Designing a minibinder against an actinomycete L,D-transpeptidase

The target is an L,D-transpeptidase from Actinomycetes, possibly a single domain of it.

Target sequence: MSPCPRTAAACVDLDGNRTWLQSGGRLSYGPVRMSHGKAGWETPRGTFQVTRKVRHEVSRLFNNAPMPYSVYFVGGIAFHEGDPTSASHGCIRLDQPAAATYFDRLHVGDTVVVF

Starting binder sequence: PPPPDDDDPDDEAVDEVLGYDPNPNVRRYRRRMARLIRAEIASGVIPSPAELEAAVIQYFGLRDRARVRAMVRALQ

Predicted complex (target, then binder):
Amino acid sequence: MSPCPRTAAACVDLDGNRTWLQSGGRLSYGPVRMSHGKAGWETPRGTFQVTRKVRHEVSRLFNNAPMPYSVYFVGGIAFHEGDPTSASHGCIRLDQPAAATYFDRLHVGDTVVVF
Amino acid sequence: PPPPDDDDPDDEAVDEVLGYDPNPNVRRYRRRMARLIRAEIASGVIPSPAELEAAVIQYFGLRDRARVRAMVRALQ
Repeated sequence: MSPCPRTAAACVDLDGNRTWLQSGGRLSYGPVRMSHGKAGWETPRGTFQVTRKVRHEVSRLFNNAPMPYSVYFVGGIAFHEGDPTSASHGCIRLDQPAAATYFDRLHVGDTVVVF
Repeated sequence: PPPPDDDDPDDEAVDEVLGYDPNPNVRRYRRRMARLIRAEIASGVIPSPAELEAAVIQYFGLRDRARVRAMVRALQ
């Protein structure tokens, strides 16, 4: 078992470049590949909760780049659709099927653990 | 390159608006984001007050209009 507690709905393994969904500690989706914050812009490790969801989001500081299926969990850091092989300024980038699944299954208040 | 650390006149103003977060990784990230936004303001990239408010809402997750305005002041 990973260091992700049973109470987490989403688990993010930064060193493994992967994330998954679970229910009651049992895997429900993934693991899938993802990218995260680059050196100097590290995605914060910790325990967080989903704060808001925006299906058709854009990045206001990065040329209005699309952030489809955004699921925020700490400040301006979200899961969203993007290139899961390219490091970000903190957000977790998922390919389209995974991003859509996260958006559909995660709800405001769900626990997100980043380790 | 990341925004210059030693040119930030007041990390405390940003921390005061956002409140204390016990997670040091979150505090560090918030300060770096504030420095980036200040650099964008200085370069003229953020062209309007409404766009600055929208960026503050997006990147700090603020819900309260008074806190959004306080953050806008702290970044300028």

Every structure and outcome here is a model's prediction, and none has been checked by experiment.

1. We begin with R to E at position 32, in the binder's second helix. The arginine hydrogen-bonds to the backbone of target G40 and rests against G40 and W41. This edit is predicted to destabilize the complex severely, so the starting design remains our reference, the best so far. Glutamate keeps only the W41 contact, and binder Y29 loses its bond to target H89. A carboxylate probably cannot replace arginine as a hydrogen-bond donor.

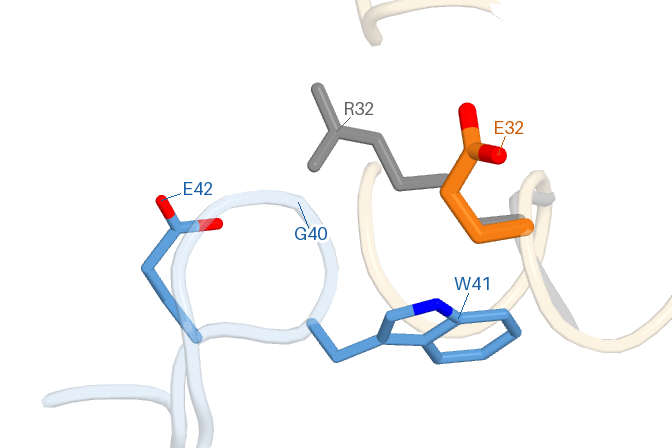
R to E at position 32 near target G40, W41 and E42, with the old side chain gray, the new one orange and target residues blue. Dashes in these pictures mark polar contacts in a single prediction; the discussion ignores those that don't recur across predictions.

2. Next comes A to R at position 42, a second-helix site with no lasting target contact. The calculation favors this variant, and it becomes the reference. Arginine makes no lasting contact either, so the interface does not explain the gain.

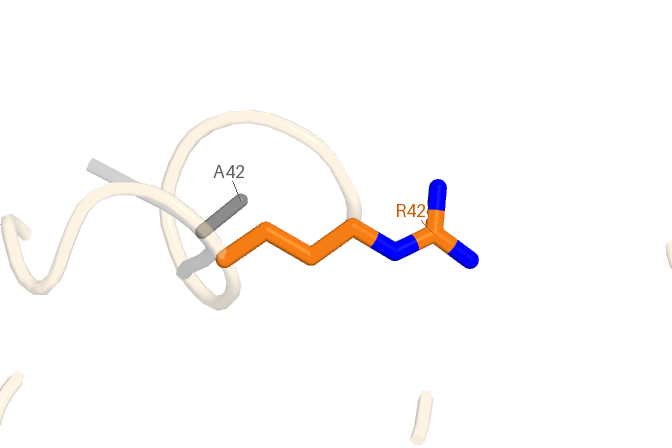
A to R at position 42, with no target residue near enough to draw.

3. This variant combines L to E at position 36, I to L at 37, A to S at 55 and F to Y at 60. Binder L36 and I37 lie against target W41 and L61 respectively, while A55 grazes target R60 and F60 grazes target G75 and G76. We expect a weaker binder and keep the reference. The contacts largely persist, but E36 now puts a charge against both W41 and L61. That may be costly, though no edit is isolated.

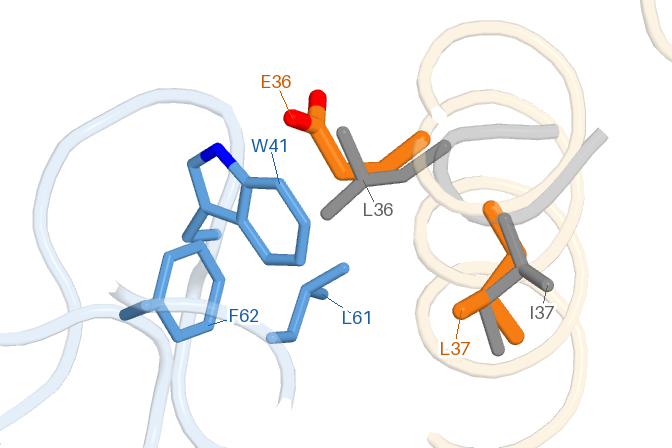
L to E at position 36 and I to L at 37, beside target W41, L61 and F62.

4. Now we take G to S at position 19, Y to W at 29, R to A at 31 and I to R at 57. Binder Y29 nestles among target W41, P44, I77, H89 and G90, bonding to the H89 backbone. I57 bonds to target R52 through its own backbone, and the others make no lasting contact. Predicted stability is about unchanged, and the reference stays. Both bonds survive, and tryptophan trades P44 and G90 for G76, suggesting room for another aromatic ring.

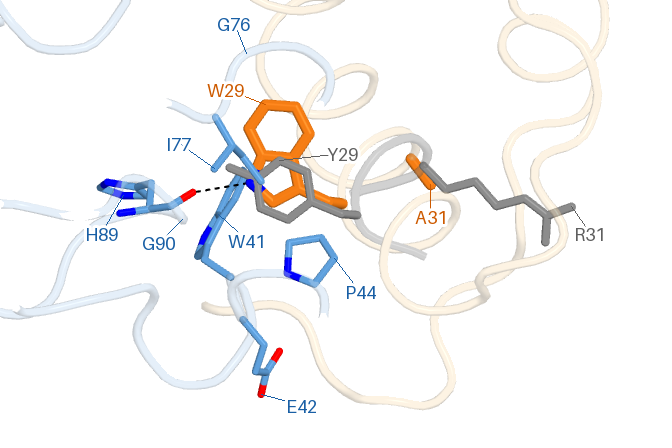
Y to W at position 29 and R to A at 31, with target W41, P44, G76, I77 and H89.

5. Consider Q to H at position 58, in the third helix. The glutamine lies along target R60 and hydrogen-bonds to Y72 and the backbone of V58 and R60, while its own backbone bonds to R52. The calculation strongly disfavors the edit. No reliable bound arrangement emerges, so we can only infer that a ring poorly mimics the flexible amide.

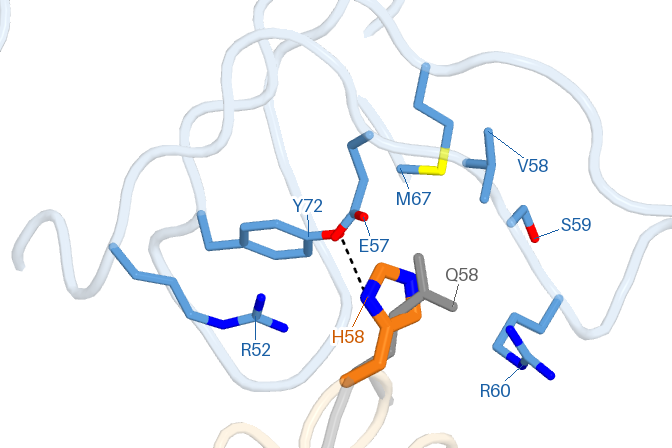
Q to H at position 58, with target R52, V58, R60 and Y72.

6. We try R to L at position 32, where arginine bonds to target G40 and leans on W41. The variant is expected to be a weaker binder. Leucine retains W41 but loses the bond, despite a new salt bridge between binder R28 and target E42. As with glutamate, the missing donor may matter.

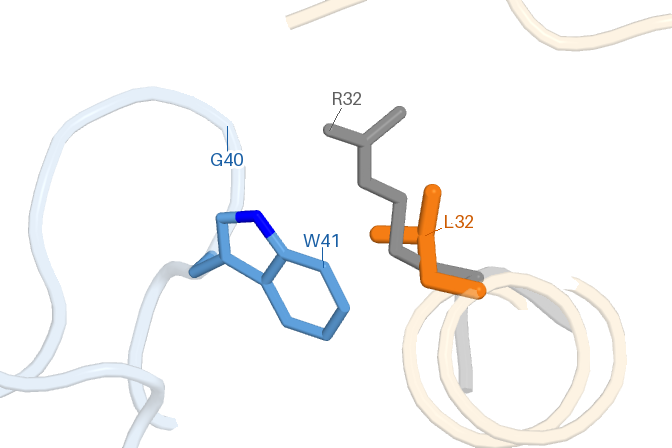
R to L at position 32, beside target G40 and W41.

7. Here the edit is A to I at position 55, where the third-helix alanine only brushes target R60. It is predicted to stabilize the complex, giving us a new reference. Isoleucine reaches target R60 and L61, although binder I46 loses contact with L61. The larger nonpolar side chain probably covers this target loop better.

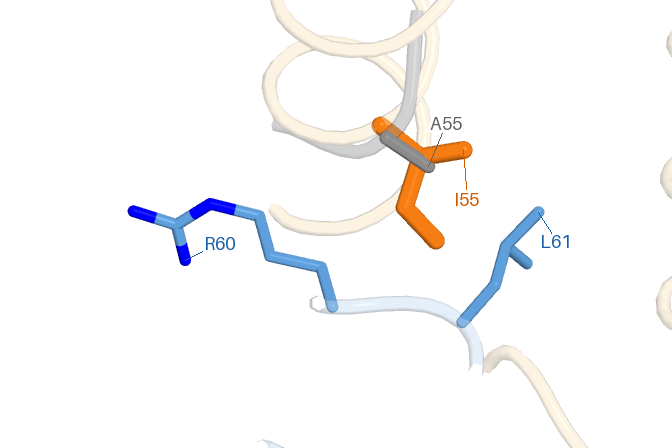
A to I at position 55, beside target R60 and L61.

8. Next door, we make A to W at position 54, where alanine sits against target R60. This variant is disfavored by the calculation. Tryptophan touches the same residue and finds no new partner. Its bulk may be awkward, but the contacts do not settle the cause.

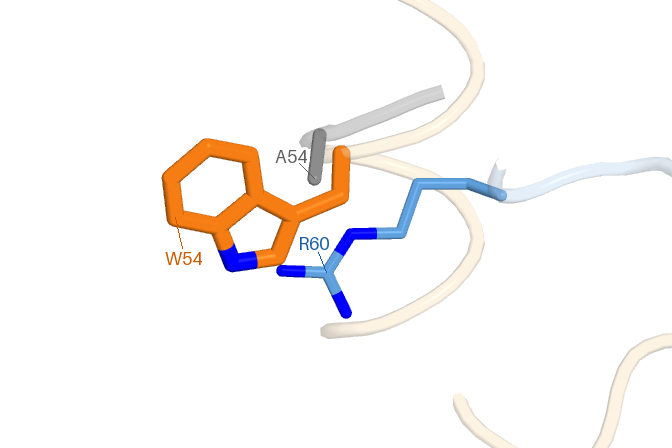
A to W at position 54, beside target R60.

9. Take R to Q at position 30, R to A at 42, I to A at 55 and A to L at 74. Of these residues, only I55 has steady target contacts, with R60 and L61. The calculation is indifferent, so the reference keeps R42 and I55. A55 merely skims the loop, binder I46 returns to target L61, and Q30 brushes target G75. Undoing both earlier gains costs nothing evident, perhaps because the other edits compensate.

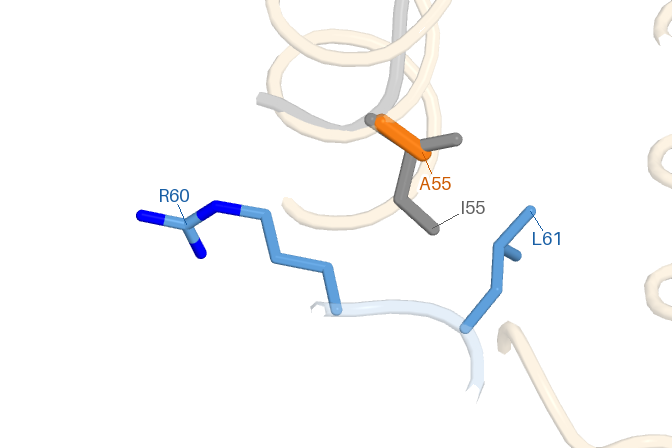
I to A at position 55, beside target R60 and L61.

10. We now combine R to E at position 28, R to I at 32, M to A at 33 and F to Y at 60. Binder R32 bonds to target G40 and, like M33, lies against W41. R28 has no steady partner, and F60 skims target G75 and G76. A much weaker binder is expected. The G40 bond disappears, A33 falls short of W41, and binder Y29 loses both W41 and its H89 bond. Disruption around W41 is a plausible shared cause.

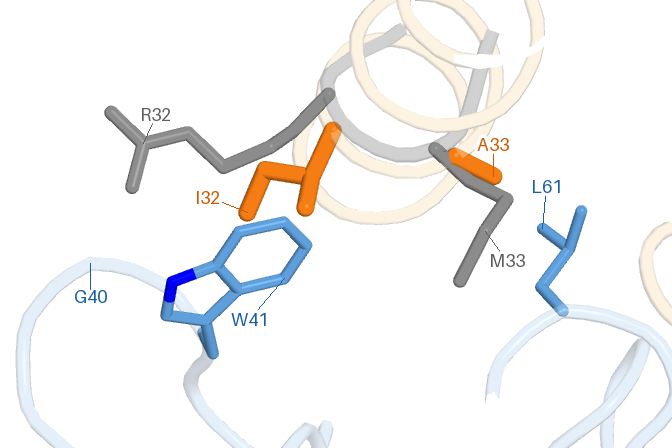
R to I at position 32 and M to A at 33, with target G40, W41 and L61.

11. This variant has R to N at position 30, E to F at 40, Y to V at 59 and A to I at 74. Binder R30 and A74 lack steady target contacts, and E40 grazes target L61. Y59 rests on L61 and bonds to target S59 and the R60 and L61 backbone, with a backbone-to-backbone bond to G76. The set is predicted to stabilize the complex and becomes the reference. F40 now presses against L61. V59 keeps only L61 and the G76 bond, and binder Q58 loses target Y72. Nonpolar cover for L61 may outweigh the lost bonds, though we cannot credit any single edit.

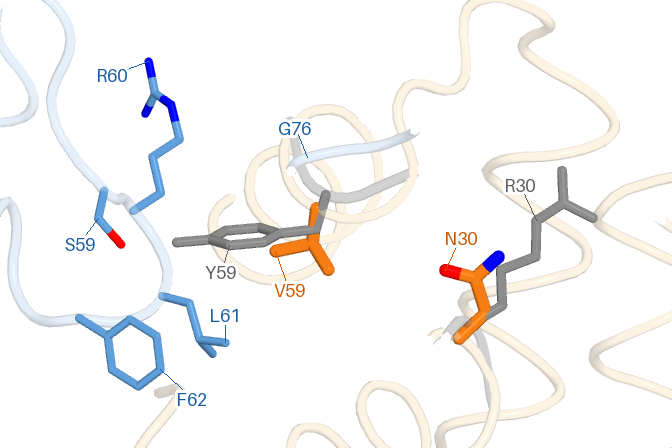
Y to V at position 59 and R to N at 30, with target S59, R60, L61 and G76.

12. We turn to Y to R at position 29, where the ring sits among target W41, P44, I77, H89 and G90 and bonds to the H89 backbone. The edit is heavily disfavored by the calculation, and the model cannot place the binder reliably. Given the neutral variant containing tryptophan, this largely nonpolar site probably needs an aromatic ring.

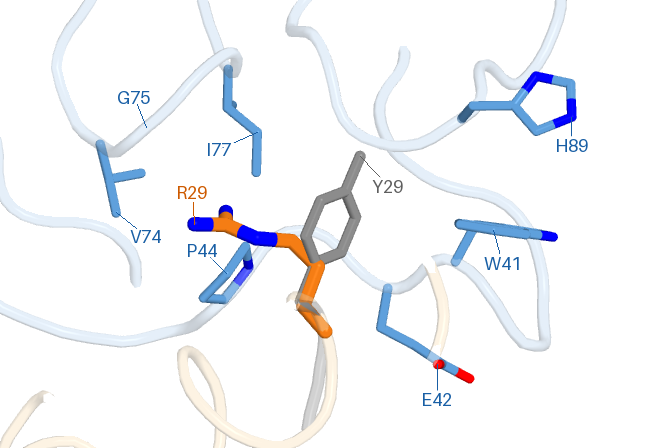
Y to R at position 29, overlaid on the earlier design's pose, with target W41, P44, I77 and H89.

13. In the loop before the second helix, we make N to H at position 23. The asparagine hydrogen-bonds to the backbone of target R45. The prediction is a less stable complex. Histidine only brushes target R45 and G46, suggesting that the small amide has better geometry for that bond.

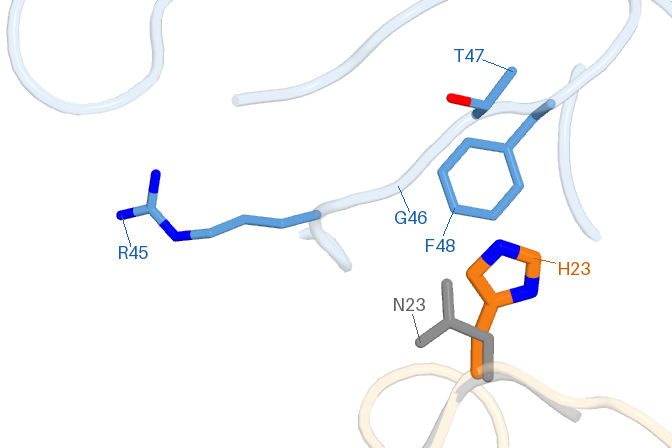
N to H at position 23, with target R45, G46, T47 and F48.

14. Next is Q to N at position 58. Glutamine now bonds to target E57 and the V58 and R60 backbone, and lies along R60. We expect weaker binding. Asparagine keeps the backbone bonds but misses E57, while binder A54 loses target R60 and Y29 loses target G90. The shorter amide seems to lack the reach.

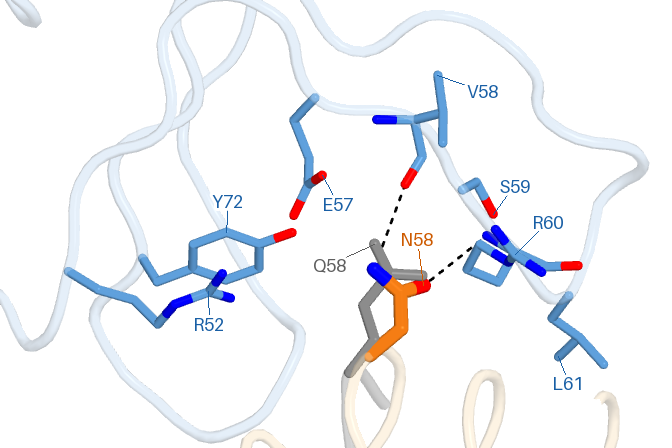
Q to N at position 58, with target E57, V58, S59 and R60.

15. Then comes V to I at position 59, where valine touches target L61 and bonds backbone to backbone with G76. Predicted stability hardly moves, and valine stays. Isoleucine preserves both interactions, so its extra carbon apparently adds little.

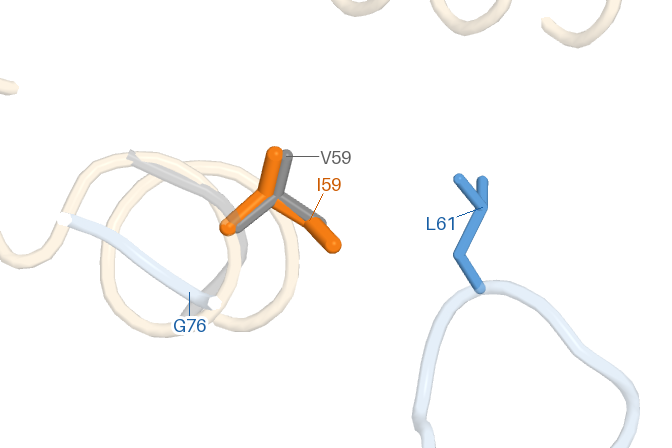
V to I at position 59, with target L61 and G76.

16. We combine N to Q at position 25, A to S at 54, V to L at 59 and G to L at 61. Binder N25 touches target P44 and bonds to the R45 backbone, A54 meets target R60, and V59 holds target L61 and G76. Binder G61, in a loop, skims target R52, G75 and G76. The calculation disfavors the combination. Q25, S54 and L59 keep their contacts, and the new leucine at 61 meets target T51, R52 and G75, but binder Y29 loses target P44. Replacing glycine may strain the loop, though the cause is unresolved.

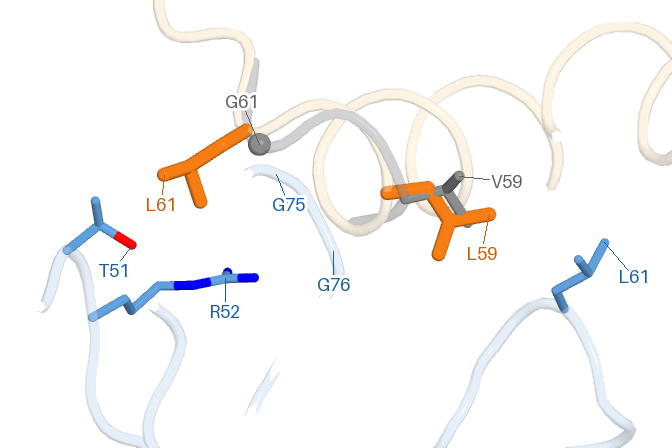
V to L at position 59 and G to L at 61, with target T51, R52, L61, G75 and G76.

17. We revisit Q to H at position 58 in the current reference, where glutamine bonds to target E57, V58 and R60. The edit is predicted to destabilize the complex. This time histidine is placed against target E57, S59 and R60, but it bonds only to the R60 backbone. Again, glutamine's length and amide appear to fit best.

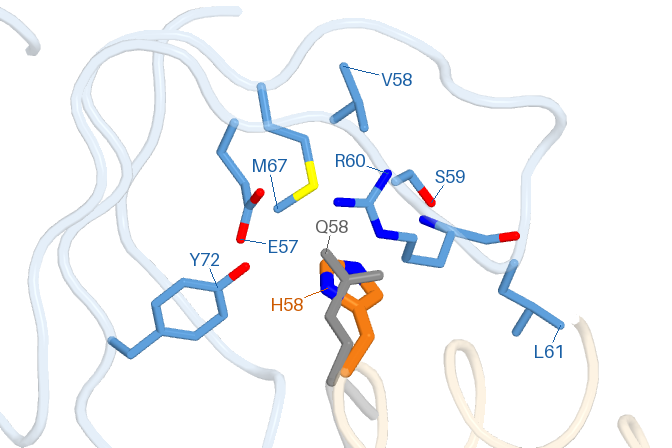
Q to H at position 58, with target E57, V58, S59 and R60.

The best design overall is variant 11, expected to be a much stronger binder than the start, with a confidently modelled interface. It carries A to R at position 42, A to I at 55, R to N at 30, E to F at 40, Y to V at 59 and A to I at 74.

Final binder sequence: PPPPDDDDPDDEAVDEVLGYDPNPNVRRYNRRMARLIRAFIRSGVIPSPAELEAIVIQVFGLRDRARVRAMVRILQ

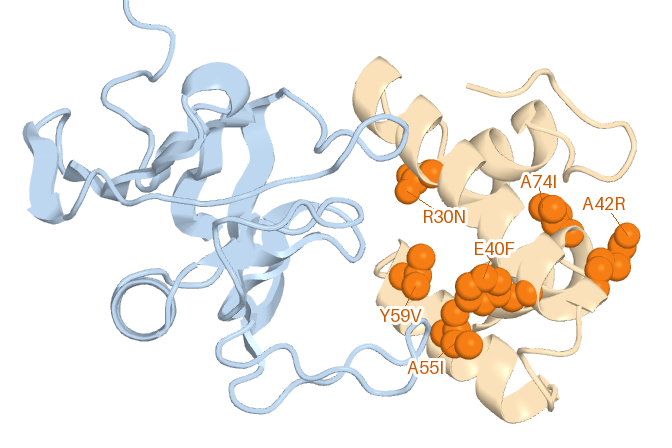
The final complex, with the target pale blue, the binder pale orange and side chains that differ from the start as orange spheres.

So what does this target want? Around target W41 and P44, the predictions favor an aromatic residue at binder position 29, supported by nonpolar V26, M33 and L36. They also favor arginine at 32, although its G40 bond is absent from the final model. Around target R60 and L61, they favor nonpolar cover from binder I37, F40, I55 and valine or isoleucine at 59, with only I55 tested alone as a gain.

For hydrogen bonds to the target backbone, the calculations prefer asparagine at binder position 23 and glutamine at 58. They argue against histidine at either site, a shorter amide at 58, arginine at 29, glutamate or leucine at 32, and tryptophan at 54.